# A minibinder against the FBP C-terminal treble-clef zinc-finger

A tyrosine on one strand of the target was the landmark of this site, with a ring for nonpolar packing and both a hydroxyl and backbone groups for hydrogen bonding. The target was the C-terminal treble-clef zinc-finger of FBP from Actinomycetes, and the binder was an 89-residue minibinder. Every structure and binding effect described here was predicted by computation, not measured.

Target sequence: MEPLTERQVRRSFINCSQGEARALTLPKDFDALDRAELELLGWRDPKAPLRGYLVVEGDGGALGIAVRAADTRMSGRITAMCLLCQTSQSGDAVSLFTARRTGAAGRNGNTVGTYICADLRCAQRVRTEIPPWLQDRDPAEVVAERVAELRERVRGFVDAVRG

Starting binder sequence: MEKEKTFKAKFPKKDIDKAAEELVKEVKKNGFGPLIEEVKEQMEHIKNINFGGKQVFKYKDEKYSDVFTATFDEKKDTIDLTVTFTEKN

In the starting model, binder H45 and N48, on helix 2, met that tyrosine, target Y115. The following binder loop placed N50 against target residues 111 to 113, and F51 between target L83, V112, T114 and a helix bearing G156, F157 and A160. Binder strand 2 paired with the target backbone at T79 and M81, while binder F57 rested on target M74, A80 and Y115. All replacements below were made in the binder, each trial starting from the current lead, the best design up to that point.

## The target loop from M74 to I78

Trial 1 made the replacement D61W, which was predicted to be strongly deleterious. Binder D61 lay in a loop after strand 2 and only grazed target R77. With tryptophan there, the model could not place the binder with confidence. A large, rigid ring may have been hard to accommodate at this polar rim, but the contacts did not reveal the cause.

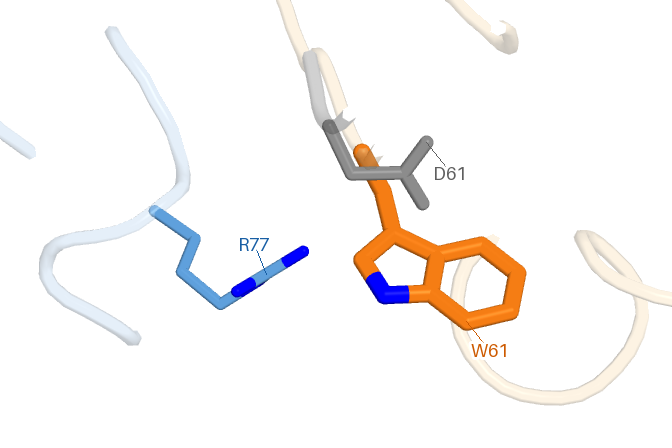
D61W, laid onto the earlier design's pose near target R77, with the old side chain in gray, the new one in orange and the target's residues in blue. In every panel, a dashed line is a polar contact in that particular model; the description keeps to bonds found in a majority of the models.

Trial 2 combined Q42R and F57Y, and the modelled interface deteriorated sharply. On binder helix 2, arginine packed against target I78, which glutamine had hardly reached. On strand 2, Y57 kept the phenylalanine's contacts with target M74 and A80 but lost Y115, and binder Y59 moved from target R77 to I78. Both replacements put polar groups near a largely nonpolar patch, a plausible cost, although the trial could not apportion it between them.

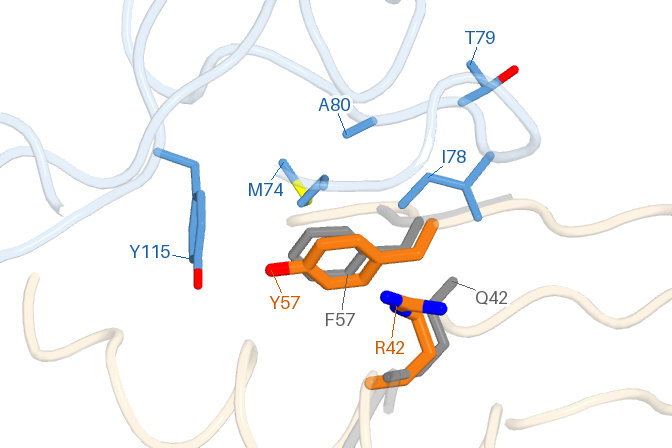
Q42R and F57Y, shown with target M74, I78, T79, A80 and Y115.

Trial 3 tested H45Y, and the variant was predicted to bind better. The histidine on binder helix 2 had packed on target M74 and hydrogen-bonded to Y115 through both its backbone and its side chain. Tyrosine gave up the side-chain bond but kept the rest, adding packing on target I78 and a hydrogen bond to the backbone of S75. Its longer reach apparently let the ring cover nonpolar surface while the hydroxyl found a partner. Binder Q55 and Y59 also gained packing, on target Y115 and I78 respectively. H45Y was carried forward.

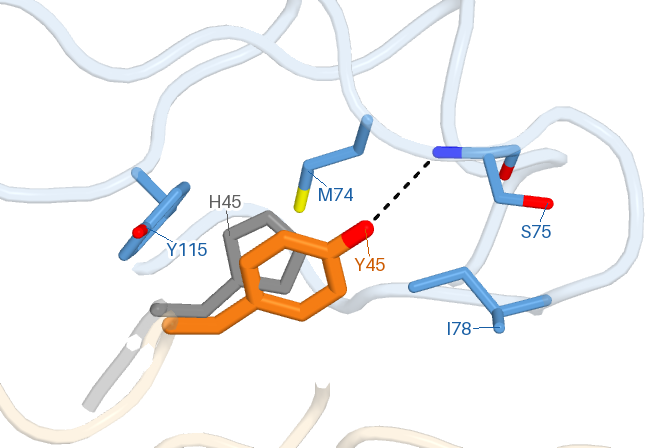
H45Y, shown with target M74, S75, I78 and Y115.

In trial 4, E41D together with K60F left the design far less likely to bind, by the model. Binder E41, on helix 2, had only skimmed target S75, and K60, on strand 2, had only skimmed target R77. The variant had no reliable docked position. One replacement shortened an acid to a residue less suited to helices, and the other traded a charge for an aromatic ring, but such faint starting contacts could not explain the result.

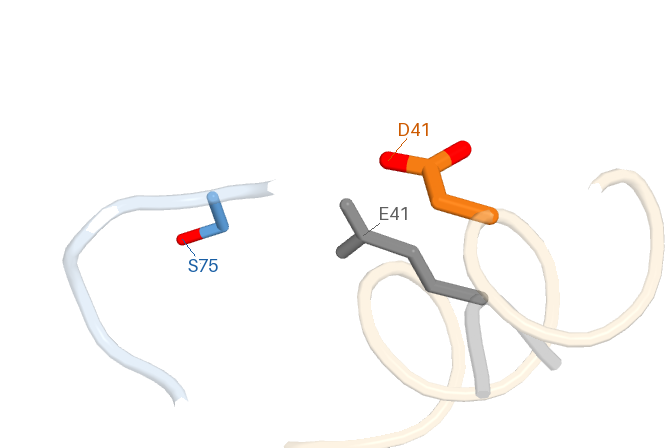
E41D, laid onto the earlier design's pose beside target S75.

Trial 5 introduced Y45V, which underperformed badly in silico. Valine still packed on target M74, now packed on Y115 as well, and kept the backbone hydrogen bond to Y115. It lost the tyrosine's contact with I78 and the bond to the S75 backbone. A new bond from binder Q55 to the backbone of target M81 did not compensate. Taken with the histidine, this suggested that position 45 benefited from a long ring with a polar tip. Valine's branching also suits a helix poorly. Y45 stayed.

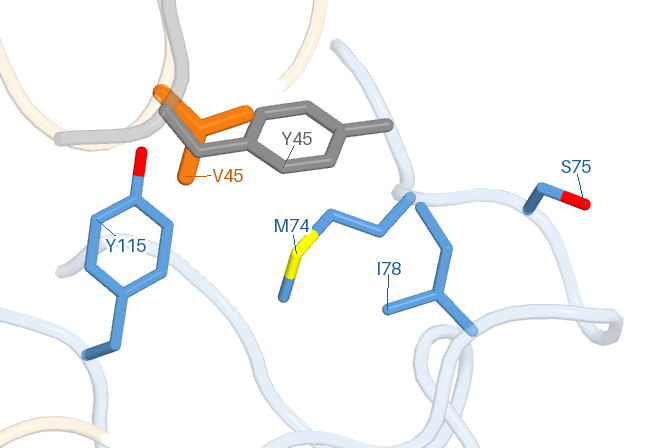
Y45V, shown with target M74, S75, I78 and Y115.

## The binder loop and its flanking helix and strand

The replacement in trial 6, F51Y, was predicted to be beneficial. In the binder loop, the new ring kept the packing on target L83, T114, G156, F157 and A160, losing only V112. It also hydrogen-bonded to the backbone of target G156 and F157. Glycine has no side chain to shield its backbone, which probably made this stretch of helix accessible to a hydroxyl. The variant became the current lead.

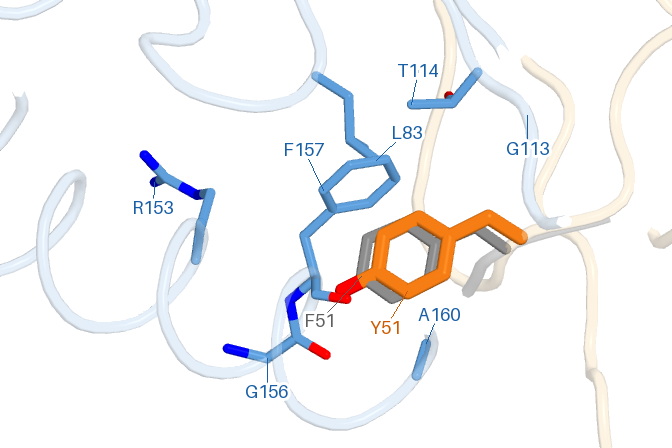
F51Y, shown with target L83, G113, T114, R153, G156, F157 and A160.

Trial 7 paired K54E with Y59Q, both on binder strand 2, and the result was predicted to bind worse. Position 54 remained at the fringe of target M81 and L83 despite its reversed charge. Y59 had packed on target R77 and I78, whereas glutamine kept only I78, and a salt bridge from binder E38 to target R77 disappeared. An aromatic ring may have helped hold the flexible arginine in place, though K54E could also have contributed.

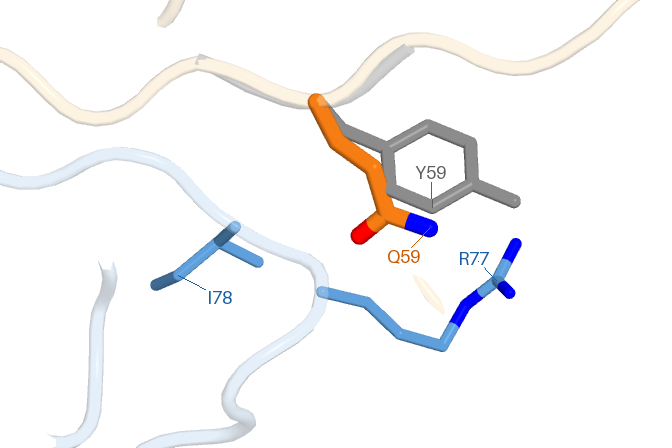
Y59Q, shown with target R77 and I78.

With K54I and K58H in trial 8, the modelled interface deteriorated severely. Binder K54 had made only glancing contact with target M81 and L83, while K58 had bonded backbone to backbone with target T79. No trustworthy complex emerged for the variant. Histidine can in principle make the same backbone bond, so the old contacts offered no clear explanation, and neither replacement could be singled out.

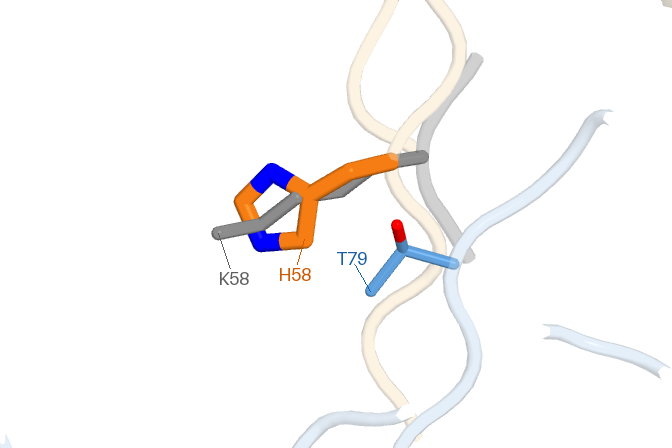
K58H, laid onto the earlier design's pose next to target T79.

Trial 9 brought E38Q and I49V, a combination predicted to be deleterious. Neutralizing E38, on binder helix 2, removed its salt bridge with target R77 and left a glutamine that just brushed I78. In the loop, the smaller V49 still packed on target Y115, but binder N48 lost its hydrogen bond to Y115 and binder Q55 lost its packing on target L83. The missing charge, a looser fit around Y115, or both may have been responsible.

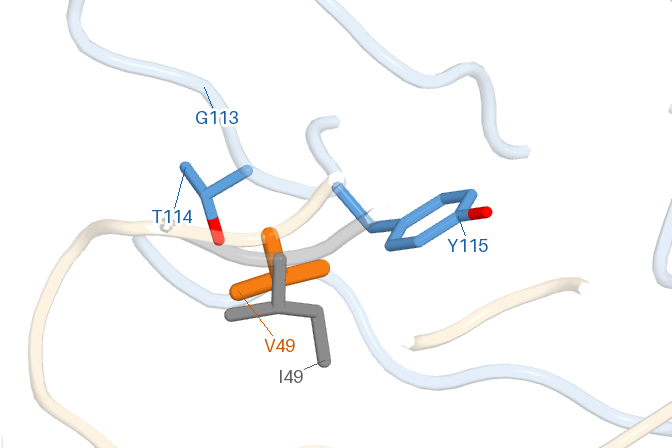
I49V, shown with target G113, T114 and Y115.

Trial 10 tried N50Y, and the design became less likely to bind, by the model. In the binder loop, the asparagine side chain had hydrogen-bonded to the backbone of target T111 and G113. Tyrosine preserved the packing on V112 and the main-chain bond with G113, but lost the side-chain bonds. A short amide can donate and accept hydrogen bonds close to its own backbone, which seemed to suit this exposed strand edge better than a ring with a distant hydroxyl.

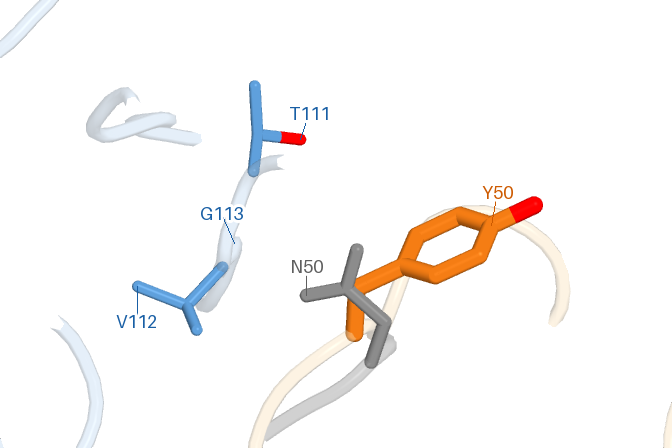
N50Y, shown with target T111, V112 and G113.

## Around target I78, L83 and R77

Trial 11 combined M1G and Q42I, and the pair outperformed the current lead in silico. Binder residue 1 had no persistent contact with the target in either form. At position 42, isoleucine packed on target I78, which glutamine had scarcely met. Binder F57 also gained I78, while Y45 lost it. A compact nonpolar side chain against another isoleucine was the likelier source of the gain, although it was not tested alone. Both replacements were kept.

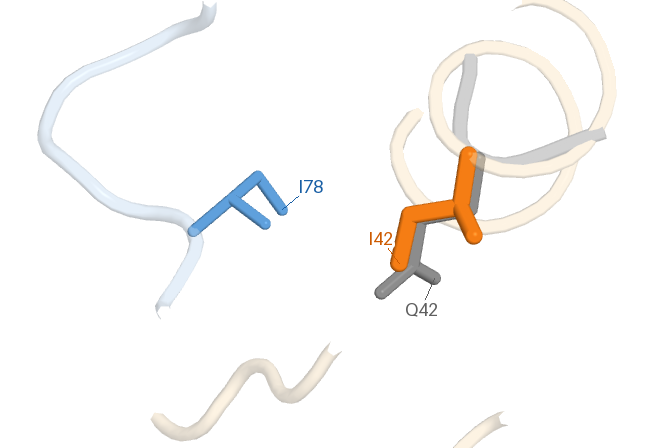
Q42I, shown with target I78.

In trial 12, E38D with F57Y was predicted to bind worse. Binder E38 by then only grazed target R77, and the shorter aspartate grazed I78 instead. Y57 held on to target M74, I78 and A80 but, as in trial 2, lost Y115. Binder Q55 lost its packing on target L83 and Y115. A salt bridge from binder E41 to target R77 and packing of binder Y45 on Y115 did not make up the difference. The repeated loss suggested that a hydroxyl fitted poorly at position 57, but F57Y had a companion both times.

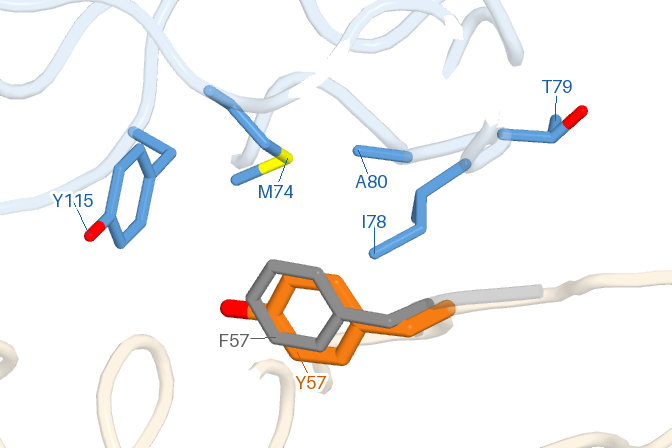
F57Y, shown with target M74, I78, T79, A80 and Y115.

Trial 13 made the single replacement G53I, and the modelled interface deteriorated. At the start of binder strand 2, isoleucine packed on target L83, which glycine had barely approached. Binder Q55, however, lost its packing on both L83 and Y115. The added bulk may have displaced this neighbour, or restricted a backbone that needed glycine's flexibility coming out of the loop.

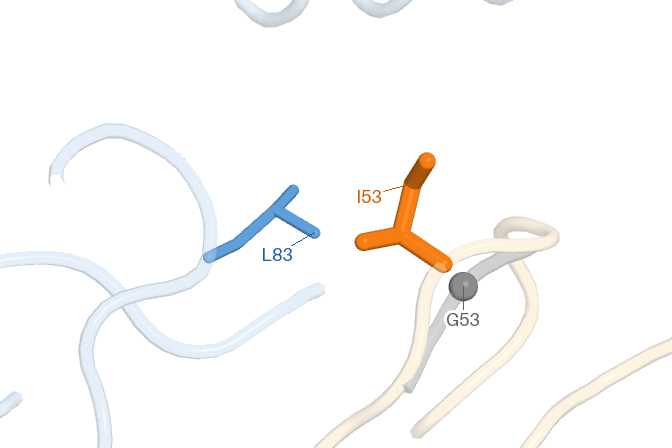
G53I, shown with target L83.

Trial 14 joined Q55Y and K58M on binder strand 2, and together they were predicted to be beneficial. Y55 kept the glutamine's packing on target L83 and Y115 and its hydrogen bond to T114, and added packing on T114. M58 kept the backbone bond with target T79 and now packed on that residue too. Binder N50 lost its main-chain bond with target G113, and binder Y51 its packing on G156. Each new side chain seemed to add nonpolar contact while preserving its position's hydrogen bond, so the credit could not be divided. This became the current lead.

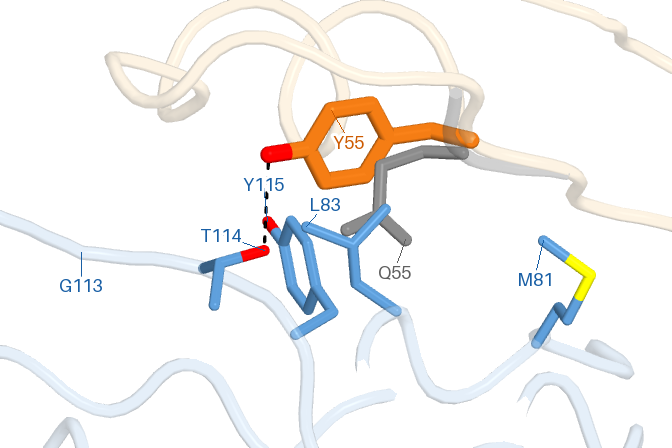
Q55Y, shown with target M81, L83, G113, T114 and Y115.

The I42F variant of trial 15 underperformed in silico. Isoleucine had packed on target I78, but phenylalanine made no lasting contact with the target. Binder N48 lost its hydrogen bond to target Y115, and binder Y51 exchanged its bond to the G156 backbone for packing on that residue. Position 42 apparently needed a suitable shape as well as nonpolar character, so I42 remained.

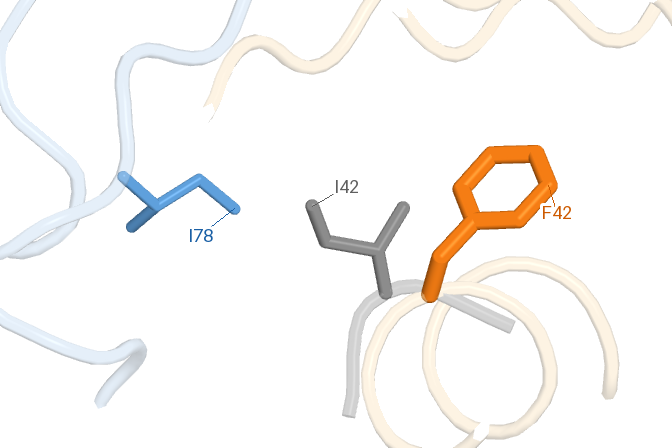
I42F, shown with target I78.

Trial 16 tested D61T, which was predicted to be neutral. The aspartate's faint contact with target R77 vanished, and threonine formed no stable contact in its place. The charge therefore seemed dispensable, making the size or nonpolar character of tryptophan a likelier explanation for trial 1. The current lead was unchanged.

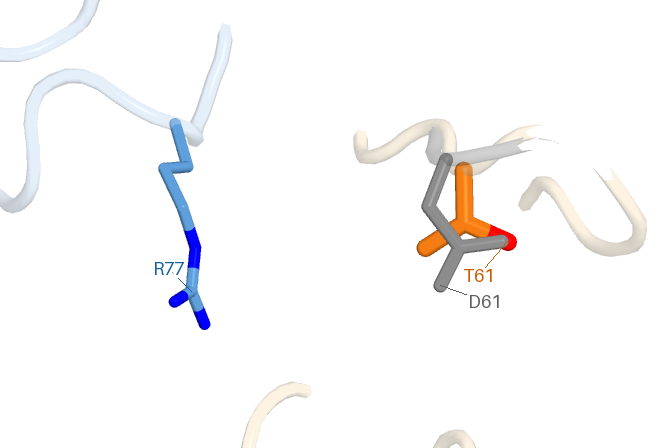
D61T, shown with target R77.

## The whole interface

The best design overall came from trial 14 and carried M1G, Q42I, H45Y, F51Y, Q55Y and K58M. It was predicted to bind far better than the starting design, with a confidently modelled interface.

Final binder sequence: GEKEKTFKAKFPKKDIDKAAEELVKEVKKNGFGPLIEEVKEIMEYIKNINYGGKYVFMYKDEKYSDVFTATFDEKKDTIDLTVTFTEKN

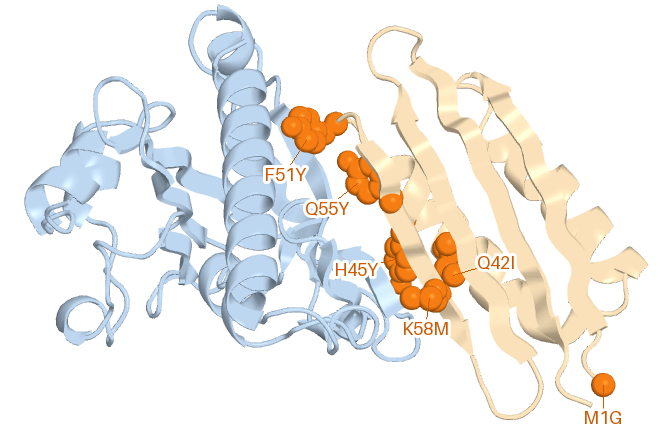
The final complex, with the target in pale blue, the binder in pale orange and side chains that differ from the start as orange spheres.

The predictions favored a binder whose strand paired with target T79 and M81, flanked by tyrosines that both packed and hydrogen-bonded. The clearest cases, each tested alone, were binder Y45, on target M74 and reaching the S75 backbone, and binder Y51, reaching the backbone of G156 and F157. Binder N50 supplied a short amide for the target backbone at T111 and G113, and G53 was better left small.

With less certainty, since they changed alongside other residues, the predictions favored compact aliphatic I42 against target I78, Y55 across target L83, T114 and Y115, and M58 on target T79. They also supported keeping nonpolar F57 among target M74, I78, A80 and Y115, and aromatic Y59 beside target R77. They disfavored valine at binder position 45, large rings at 42, 50 and 61, isoleucine at 53 and, tentatively, a hydroxyl at 57.